# Learning a Binding Surface One Change at a Time

The target is a polyketide cyclase / dehydrase and lipid transport protein from Actinomycetota, possibly one domain of it.

Target sequence: MAWYDLQTAFTLDAPSERVFAVLVEPYDFLAGWDRVSDVEQLVAGDVDGVGAVHRGTVRAALPYTLTWQMTTVRAEWPCLLEWEARGDLEGHGLWRMWDDGEQTAIRFRWQVRTTPAWMNLLAPIGRPVLRWSHDRAMSAGACALADYLGASVSDVSAW

Starting binder sequence: DDLFQFDPDTTAAEVVERFRRLLRVPEFREAVRNAPGGEKFFAKLERLAEENPDMSADEFFARGQELAREIFYNN

Predicted starting complex, target first:
């Protein structure tokens, strides 16, 4: 079983309230992003977005796709959003946002395991590639989010 | 498109062919080359499929995990 702990950070010149609003209700953003297909909200969340379930298929930088559901399990407007993943990836995602009045610094921590048997078979040689593919997807996602908000992205990093 | 959707009828030969498509990606090819035992592991997977071309994908993955344990864990 292959477990990953992946972090991405980036900065948007947009208020944290706008960033949070997209991440907590992501359907319109995801439906317009060409790396995502078959996006669907399965369950609506409460007034704070908690309990919402979204499912989507994400095209990796490699010639494969991954499909999983994201459940919002914690939301602290406008600075923290926590997801639980089930499907091709299973685990936990945590968004943190810090707004200094000019820009929002964003950090996403993704702690998941892969469930497809072929990925777990290749994991001993594929871990650096999966990290690379994830980092490319997050970088593209940061750019897509900035475009959606009419903002600019900077300081993209991963570890 | 998505070459890694494996249905119940997918054979070991087909799985290995799709894994060879990953080797066309420079980053994956380099990962195989750089992982101790990586090239040996791929060669053993190819041989398993050659000797058992009609083996189901599920059985191939199970036997492939045994090869992975030998090469990457107990080698």
């Amino acid at each position: 079983m292959a477990w990953y702990d992946l972090q991405t950070a980036f900065t948007l010149d947009a208020p944290s309230e706008r960033v949070f609003a997209v991440l907590v209700e992501p359907y319109d953003f995801l439906a317009g992003w060409d790396r995502v297909s078959d996006v669907e909200q399965l369950v609506a969340g409460d007034v704070d977005g908690v309990g919402a379930v979204h499912r989507g298929t994400v095209r990796a930088a490699l010639p494969y796709t991954l499909t999983w559901q994201m459940t919002t399990v914690r939301a602290e407007w406008p600075c923290l959003l926590e997801w639980e993943a089930r499907g091709d990836l299973e685990g936990h995602g945590l968004w943190r946002m810090w707004d200094d009045g000019e820009q929002t610094a964003i950090r996403f921590r993704w702690q998941v395991r892969t469930t497809p048997a072929w990925m777990n078979l290749l994991a001993p040689i594929g871990r650096p590639v999966l990290r690379w593919s994830h980092d490319r997807a997050m970088s593209a996602g940061a750019c897509a989010l900035a475009d959606y908000l009419g903002a600019s992205v900077s300081d993209v990093s991963a570890w | 498109d998505d070459l890694f959707q494996f249905d119940p009828d997918t054979t070991a030969a087909e799985v290995v062919e799709r894994f060879r498509r990953l080797l066309r990606v420079p980053e994956f090819r380099e990962a195989v080359r750089n992982a101790p035992g990586g090239e040996k592991f791929f060669a053993k997977l190819e041989r398993l499929a050659e000797e058992n071309p009609d083996m189901s994908a599920d059985e191939f993955f199970a036997r492939g995990q045994e090869l992975a344990r030998e090469i990457f864990y107990n080698n």

All structures here, and all verdicts on whether a change helps or hurts binding, come from computation; none has been tested by experiment.

## Helices 3 and 4

What happens when binder helix 3 takes L45->E while helix 4 takes G64->Y? The pair is strongly disfavored by the calculation and is dropped; only favored changes are carried forward. In the starting design, L45 packs against the target's L121, and G64 only grazes the same residue. The mutant has no reliably placed interface, so its new contacts can't be read. A likely problem is E45's charge beside a greasy leucine, though Y64 may share the blame.

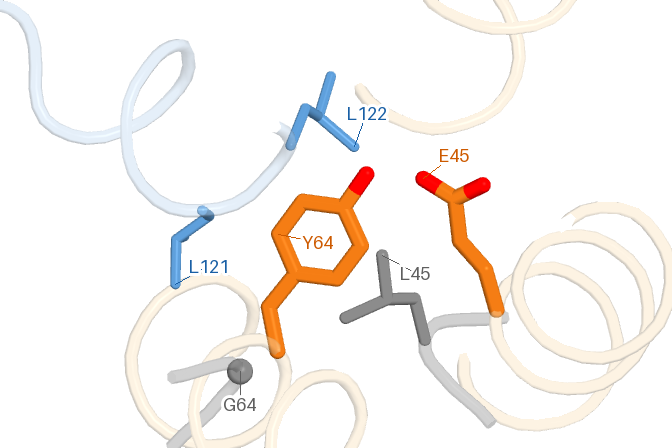
Close-up of L45->E and G64->Y, with the old side chains in gray, the new ones in orange and the target's L121 and L122 in blue. Dashes in these pictures mark polar contacts in a single prediction; the text goes by what most predictions agree on, which may be fewer bonds.

Position 45 can also be tested alone: how does L45->P fare? This single change is strongly disfavored too. The contact between L45 and the target's L121 is again the one at stake, and again the model finds no dependable placement for the mutant. Proline fits poorly inside a helix, so the change probably disturbs helix 3 itself as well as removing leucine's side chain.

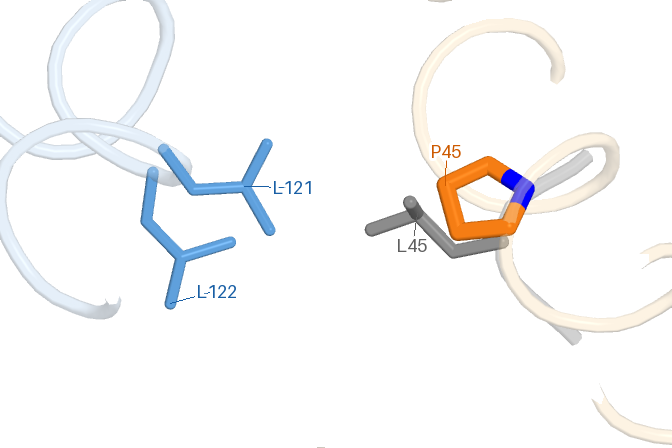
Close-up of L45->P, with the mutant laid onto the earlier design's pose, near the target's L121 and L122.

## The first loop and helix 1, with their neighbors

Now consider D1->L at the start of the binder's first loop, together with F19->I in helix 1. Does the combination help? It is expected to reduce affinity. Residue 1 has no steady target contact before or after. F19, however, packs on the target's W118, L121 and L122, and I19 holds none of them. L22 gains L62, while F4 loses P63. Isoleucine is smaller than phenylalanine and has no aromatic ring, which may be why the contact is lost.

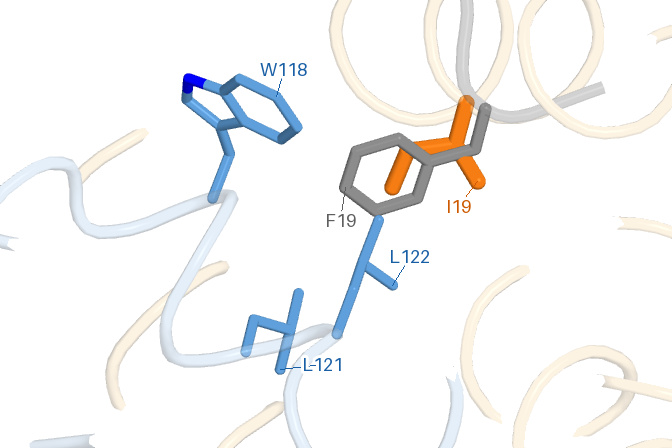
Close-up of F19->I, with the target's W118, L121 and L122.

What if four places change at once: D2->T in the first loop, V25->L in the loop after helix 1, F28->Y in helix 2 and F61->V in helix 4? The calculation strongly disfavors this mutant. In the best design so far, V25 packs on the target's L62, F28 on I125 and V129, and F61 on A117, W118 and L121; D2 has no steady contact. None of the replacements can be placed with confidence. The smaller V61 plausibly gives up aromatic surface, but the four effects can't be separated.

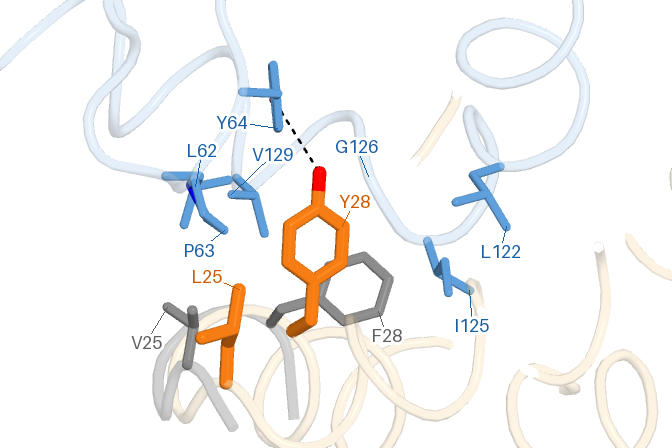
Close-up of F28->Y and V25->L, with the target's L62, P63, Y64, L122, I125, G126 and V129.

Another group of four combines D2->E and F6->A in the first loop with F19->L and L22->W in helix 1. Better or worse? Much worse: affinity is expected to fall sharply. F6 packs on the target's W118, F19 on W118, L121 and L122, and L22 on P63, while D2 makes no steady contact. The modelled interface becomes too uncertain to show what replaces them. Two aromatic side chains are lost here, which may outweigh the tryptophan gained, but no single change can be blamed.

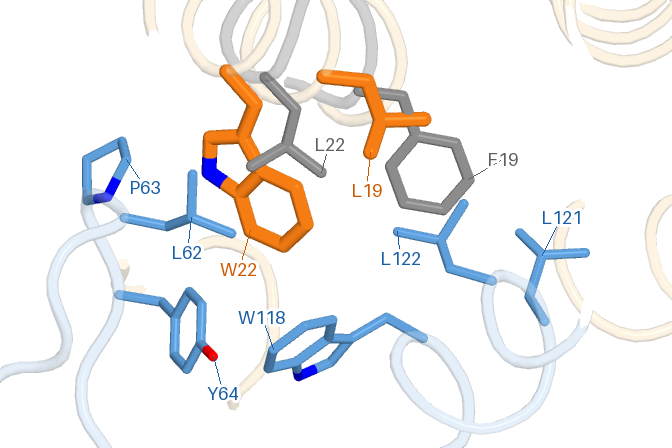
Close-up of L22->W and F19->L, with the target's L62, P63, Y64, W118, L121 and L122.

Would the first residue do more as a valine, through D1->V alone? The calculation is neutral, so the change is not kept. D1 has no steady contact, whereas V1 lightly touches the target's P63, Y64 and T65. Farther away, F28 loses V129, and F42 loses L122 and I125. Perhaps the small hydrophobic gain at the chain's end is offset by these losses.

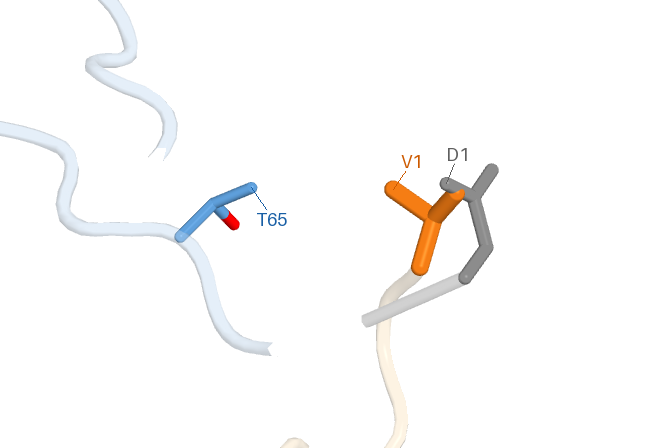
Close-up of D1->V, with the target's T65.

## Helix 4, helix 1 and the first loop

In helix 4, is Q65 better as a hydrophobic residue, Q65->V? No; the change is disfavored by the calculation. Q65 hydrogen-bonds to the target backbone at N120 and packs on L121. V65 keeps only a faint touch on L121. L22 gains L62, but F28 loses V129. Valine's side chain can't form a hydrogen bond, so an unanswered polar group at N120 is a reasonable explanation.

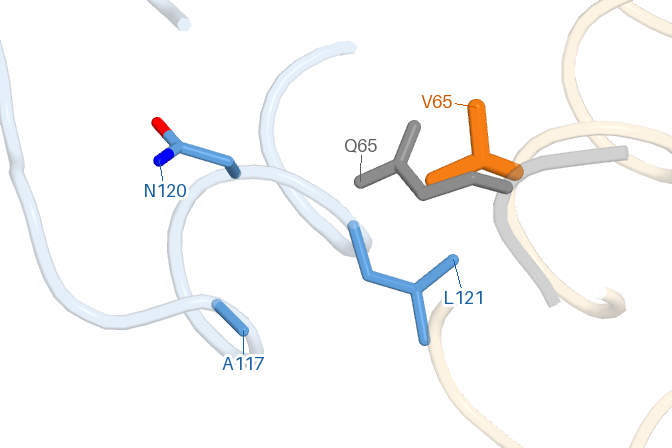
Close-up of Q65->V, with the target's A117, N120 and L121.

What about reversing a charge in helix 1, with R24->D? This one is favored by the calculation, and D24 is carried forward in a new best design so far. Neither R24 nor D24 has a steady target contact. Elsewhere, A31 and F41 gain packing on the target's I125, while F28 loses V129, A35 loses I125 and F42 loses L122. These mixed shifts don't explain the benefit.

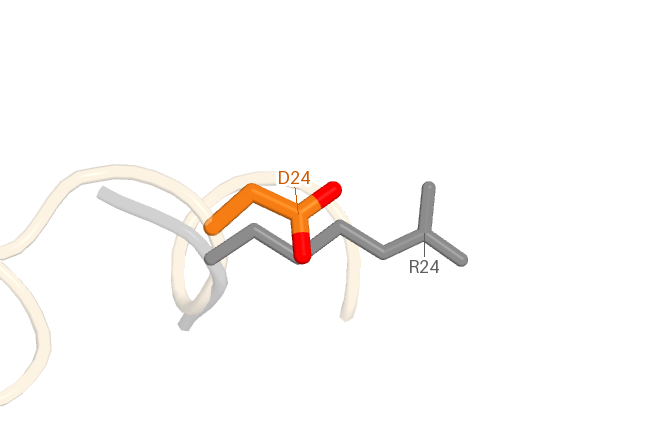
Close-up of R24->D, where no target residue is close enough to be drawn.

Can a positive charge in the first loop, Q5->K, find a partner? It can, yet the predicted effect on affinity is negligible, and Q5 stays. Q5 has no steady contact, while K5 forms a salt bridge with the target's D88. Charged groups must shed water to pair, and that cost may cancel the gain.

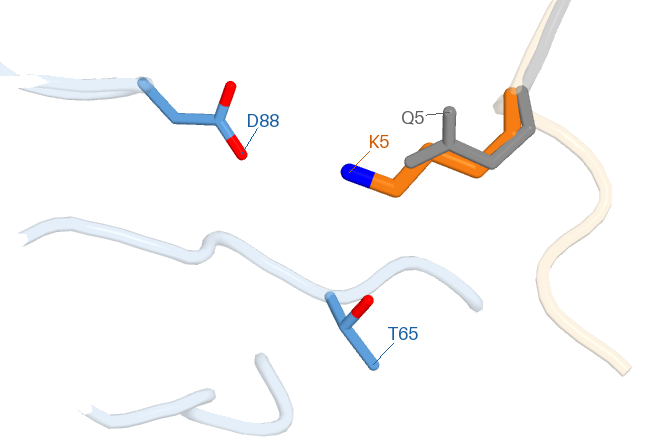
Close-up of Q5->K, with the target's T65 and D88.

Next come D2->N in the first loop, L22->V in helix 1, V25->T in the following loop and G64->W in helix 4. How do they do together? They are strongly disfavored. In the best design so far, D2 hydrogen-bonds to both the side chain and the backbone of the target's T65, L22 packs on P63, V25 packs on L62, and G64 barely meets L121. The mutant's own contacts are too uncertain to read. Loss of hydrophobic surface at 22 and 25 may contribute, but the bulky W64 could matter as much.

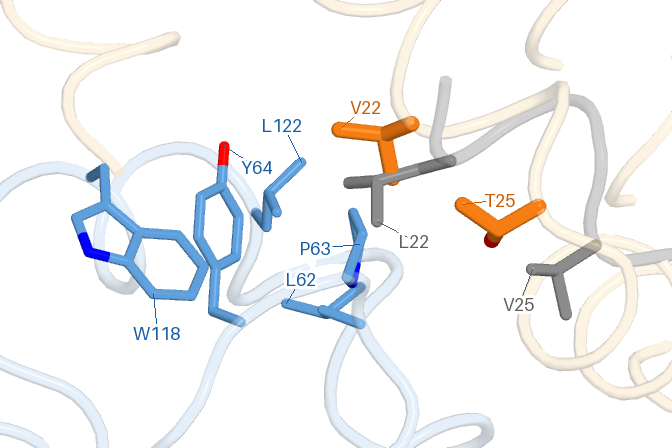
Close-up of L22->V and V25->T, with the target's L62, P63, Y64, W118 and L122.

## Helix 3 and the loop before it

Does helix 3 accept a negative charge at F41->D? This single change is expected to reduce affinity severely. F41 packs on the target's L121 and I125, and no trustworthy placement emerges once it is aspartate. The likely reason is simple: a small, charged side chain is a poor substitute for an aromatic ring between hydrophobic residues.

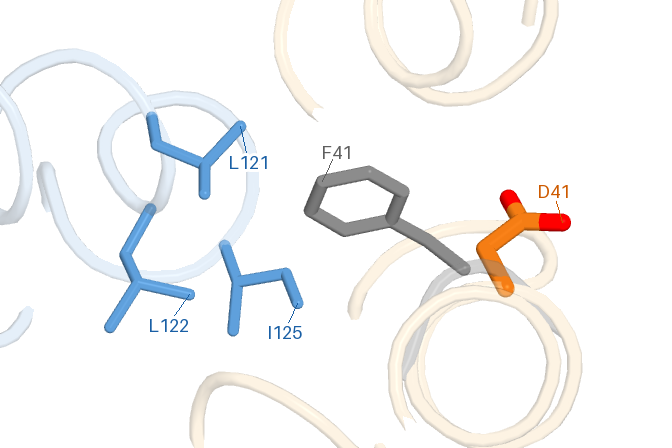
Close-up of F41->D, with the mutant laid onto the earlier design's pose, near the target's L121, L122 and I125.

Suppose instead that two side chains grow: A35->I in the loop before helix 3, and F42->W within the helix. The calculation favors the pair, and both changes join the best design so far. A35 only brushes the target's P124 and I125; I35 packs on I125 and P128. F42 has no steady contact, while W42 lightly touches L122 and I125. V25 gains W132 and F28 gains V129, though A31 loses I125. Extra hydrophobic surface probably helps, but the two contributions aren't separated.

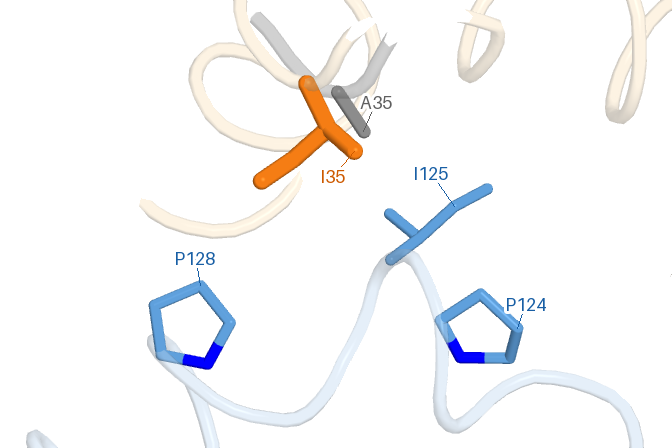
Close-up of A35->I, with the target's P124, I125 and P128.

## Helix 2 and helix 4

What is the combined effect of P8->A in the first loop, F28->W in helix 2, and Q65->A with A68->Q in helix 4? The mutant is favored, and all four changes are carried forward. F28 packs on the target's I125 and V129; W28 keeps both and adds L122 and G126. A65 loses Q65's hydrogen bond to the N120 backbone, but Q68 hydrogen-bonds to the backbone of N120 and L121 and packs on P124. Residue 8 has no steady contact either way. Nearby, L22 trades L62 for Y64 and W118, E27 gains V129, and V25 loses L62 and W132. The larger aromatic surface of W28 may help, but credit belongs to the group.

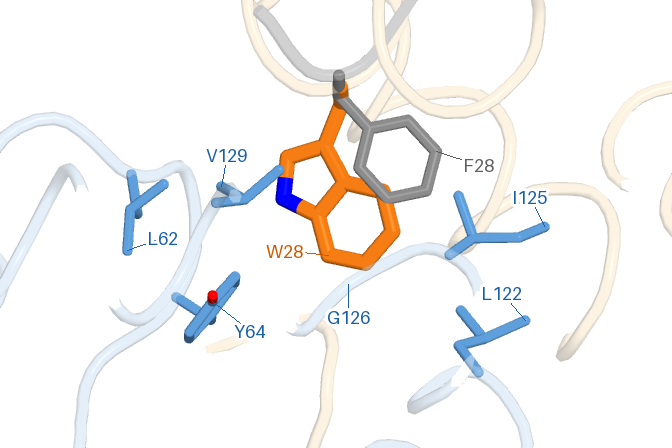
Close-up of F28->W, with the target's L62, Y64, L122, I125, G126 and V129.

Could E27->D and V32->Q in helix 2, with G64->A and F72->Y in helix 4, refine this further? The calculation strongly disfavors them. Yet D27 keeps packing on the target's V129 and W132 and adds a salt bridge with R136; Q32 still packs on I125, A64 now packs on L121, and Y72 stays on P124. W28 also gains a hydrogen bond to Y64 and packing on W118, and E30 gains W132. Against that, W42 loses L122, L45 loses L121 and F61 loses A117. Polar Q32 beside I125 may be costly, but the contacts don't account for so large a drop.

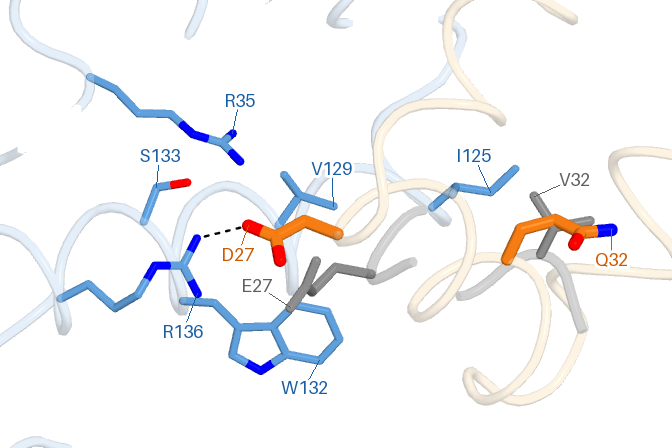
Close-up of E27->D and V32->Q, with the target's R35, I125, V129, W132, S133 and R136.

## Helix 1, helix 2 and the first loop

How much does side-chain shape matter when helix 1 takes L22->I and helix 2 takes E27->H? The pair is expected to reduce affinity. L22 packs on the target's P63, Y64 and W118; I22 keeps only W118. H27 retains V129 and W132 and adds a hydrogen bond to W132. Isoleucine branches closer to the backbone than leucine, so it may reach less far, though H27's share is unknown.

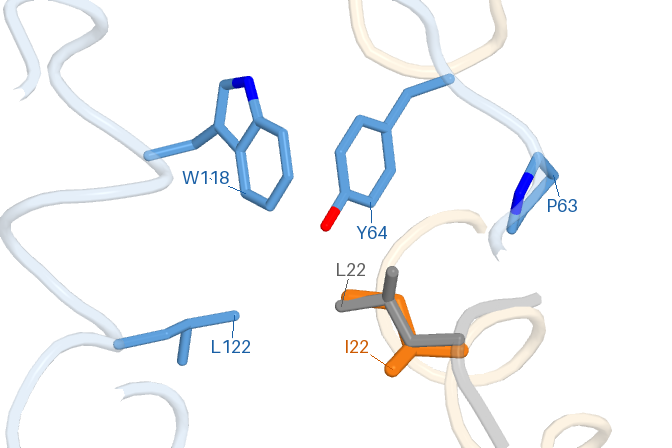
Close-up of L22->I, with the target's P63, Y64, W118 and L122.

If helix 2 gains an aromatic through A31->F while helix 4 loses one through F61->L, does the trade pay? The calculation disfavors it. A31's packing on the target's I125 gives way to F31's packing on P128 and V129. F61 covers A117, W118 and L121, but L61 holds only W118. L22 also loses W118, and E27 loses V129. The missing ring at 61 is a plausible cause, not an isolated one.

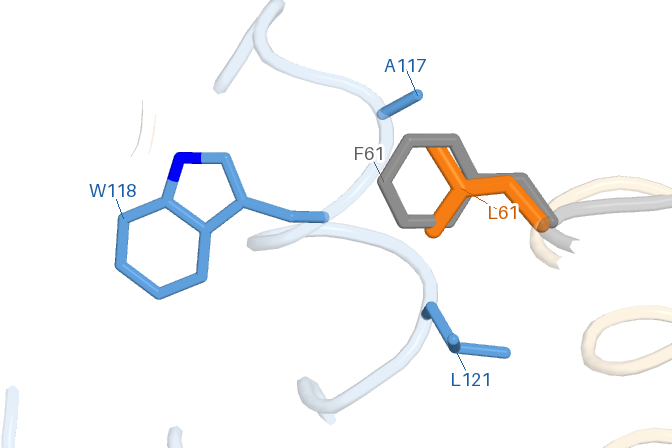
Close-up of F61->L, with the target's A117, W118 and L121.

Can hydrogen bonds replace a greasy contact, with F4->N in the first loop and V32->A in helix 2? Together they are disfavored. F4 packs on the target's Y64 and W118; N4 instead hydrogen-bonds to W118 and to the backbone of T65. V32 packs on I125, which A32 hardly reaches. L3 gains packing on Y64 and W118, plus a hydrogen bond from its own backbone to W118. Hydrophobic surface lost at both positions may outweigh these gains.

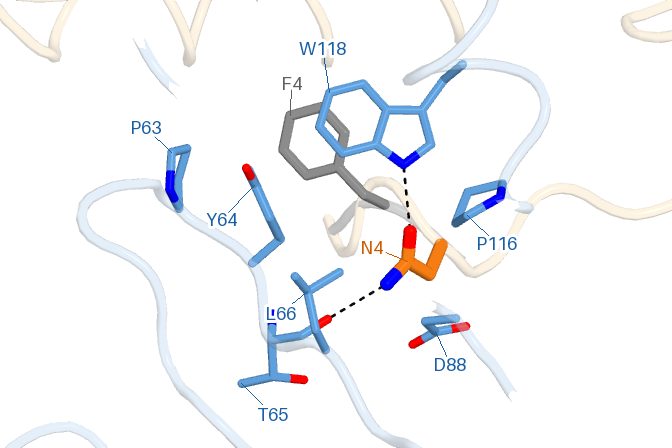
Close-up of F4->N, with the target's P63, Y64, T65, L66, D88, P116 and W118.

## What this target wants from a binder

The best design overall carries R24->D, A35->I, F42->W, P8->A, F28->W, Q65->A and A68->Q. The calculation strongly favors it over the starting binder.

Final binder sequence: DDLFQFDADTTAAEVVERFRRLLDVPEWREAVRNIPGGEKFWAKLERLAEENPDMSADEFFARGAELQREIFYNN

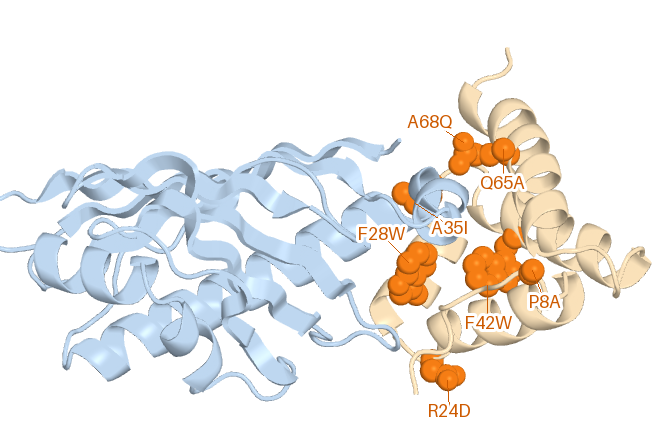
The whole final complex, with the target in pale blue, the binder in pale orange and the side chains that differ from the start as orange spheres.

The predictions favor a broad hydrophobic interface. Around the target's W118, they favor keeping aromatic rings at binder positions 4, 6, 19 and 61 and leucine at 22. Every replacement tried there sits in a disfavored mutant, though always with other changes.

Against L121, the evidence is firmer. Single changes support phenylalanine at 41 over aspartate and leucine at 45 over proline. Charge at 41 and a helix-breaking residue at 45 are things to avoid.

Near I125, larger hydrophobic side chains at 28, 35 and 42 appear in favored combinations, and valine at 32 is the safer choice. G64 is also best left alone, since tyrosine, tryptophan and alanine there all appear in strongly disfavored groups.

The exposed backbone at N120 wants a hydrogen-bonding side chain. Glutamine at 65 provides one, and valine there is disfavored; alanine is acceptable in a group where glutamine at 68 takes over the role. Aspartate at 24 is favored for reasons the contacts leave open. Finally, a new polar contact is no guarantee of a gain: the salt bridge from K5 is predicted to be neutral, and those from D27, H27 and N4 come in disfavored mutants.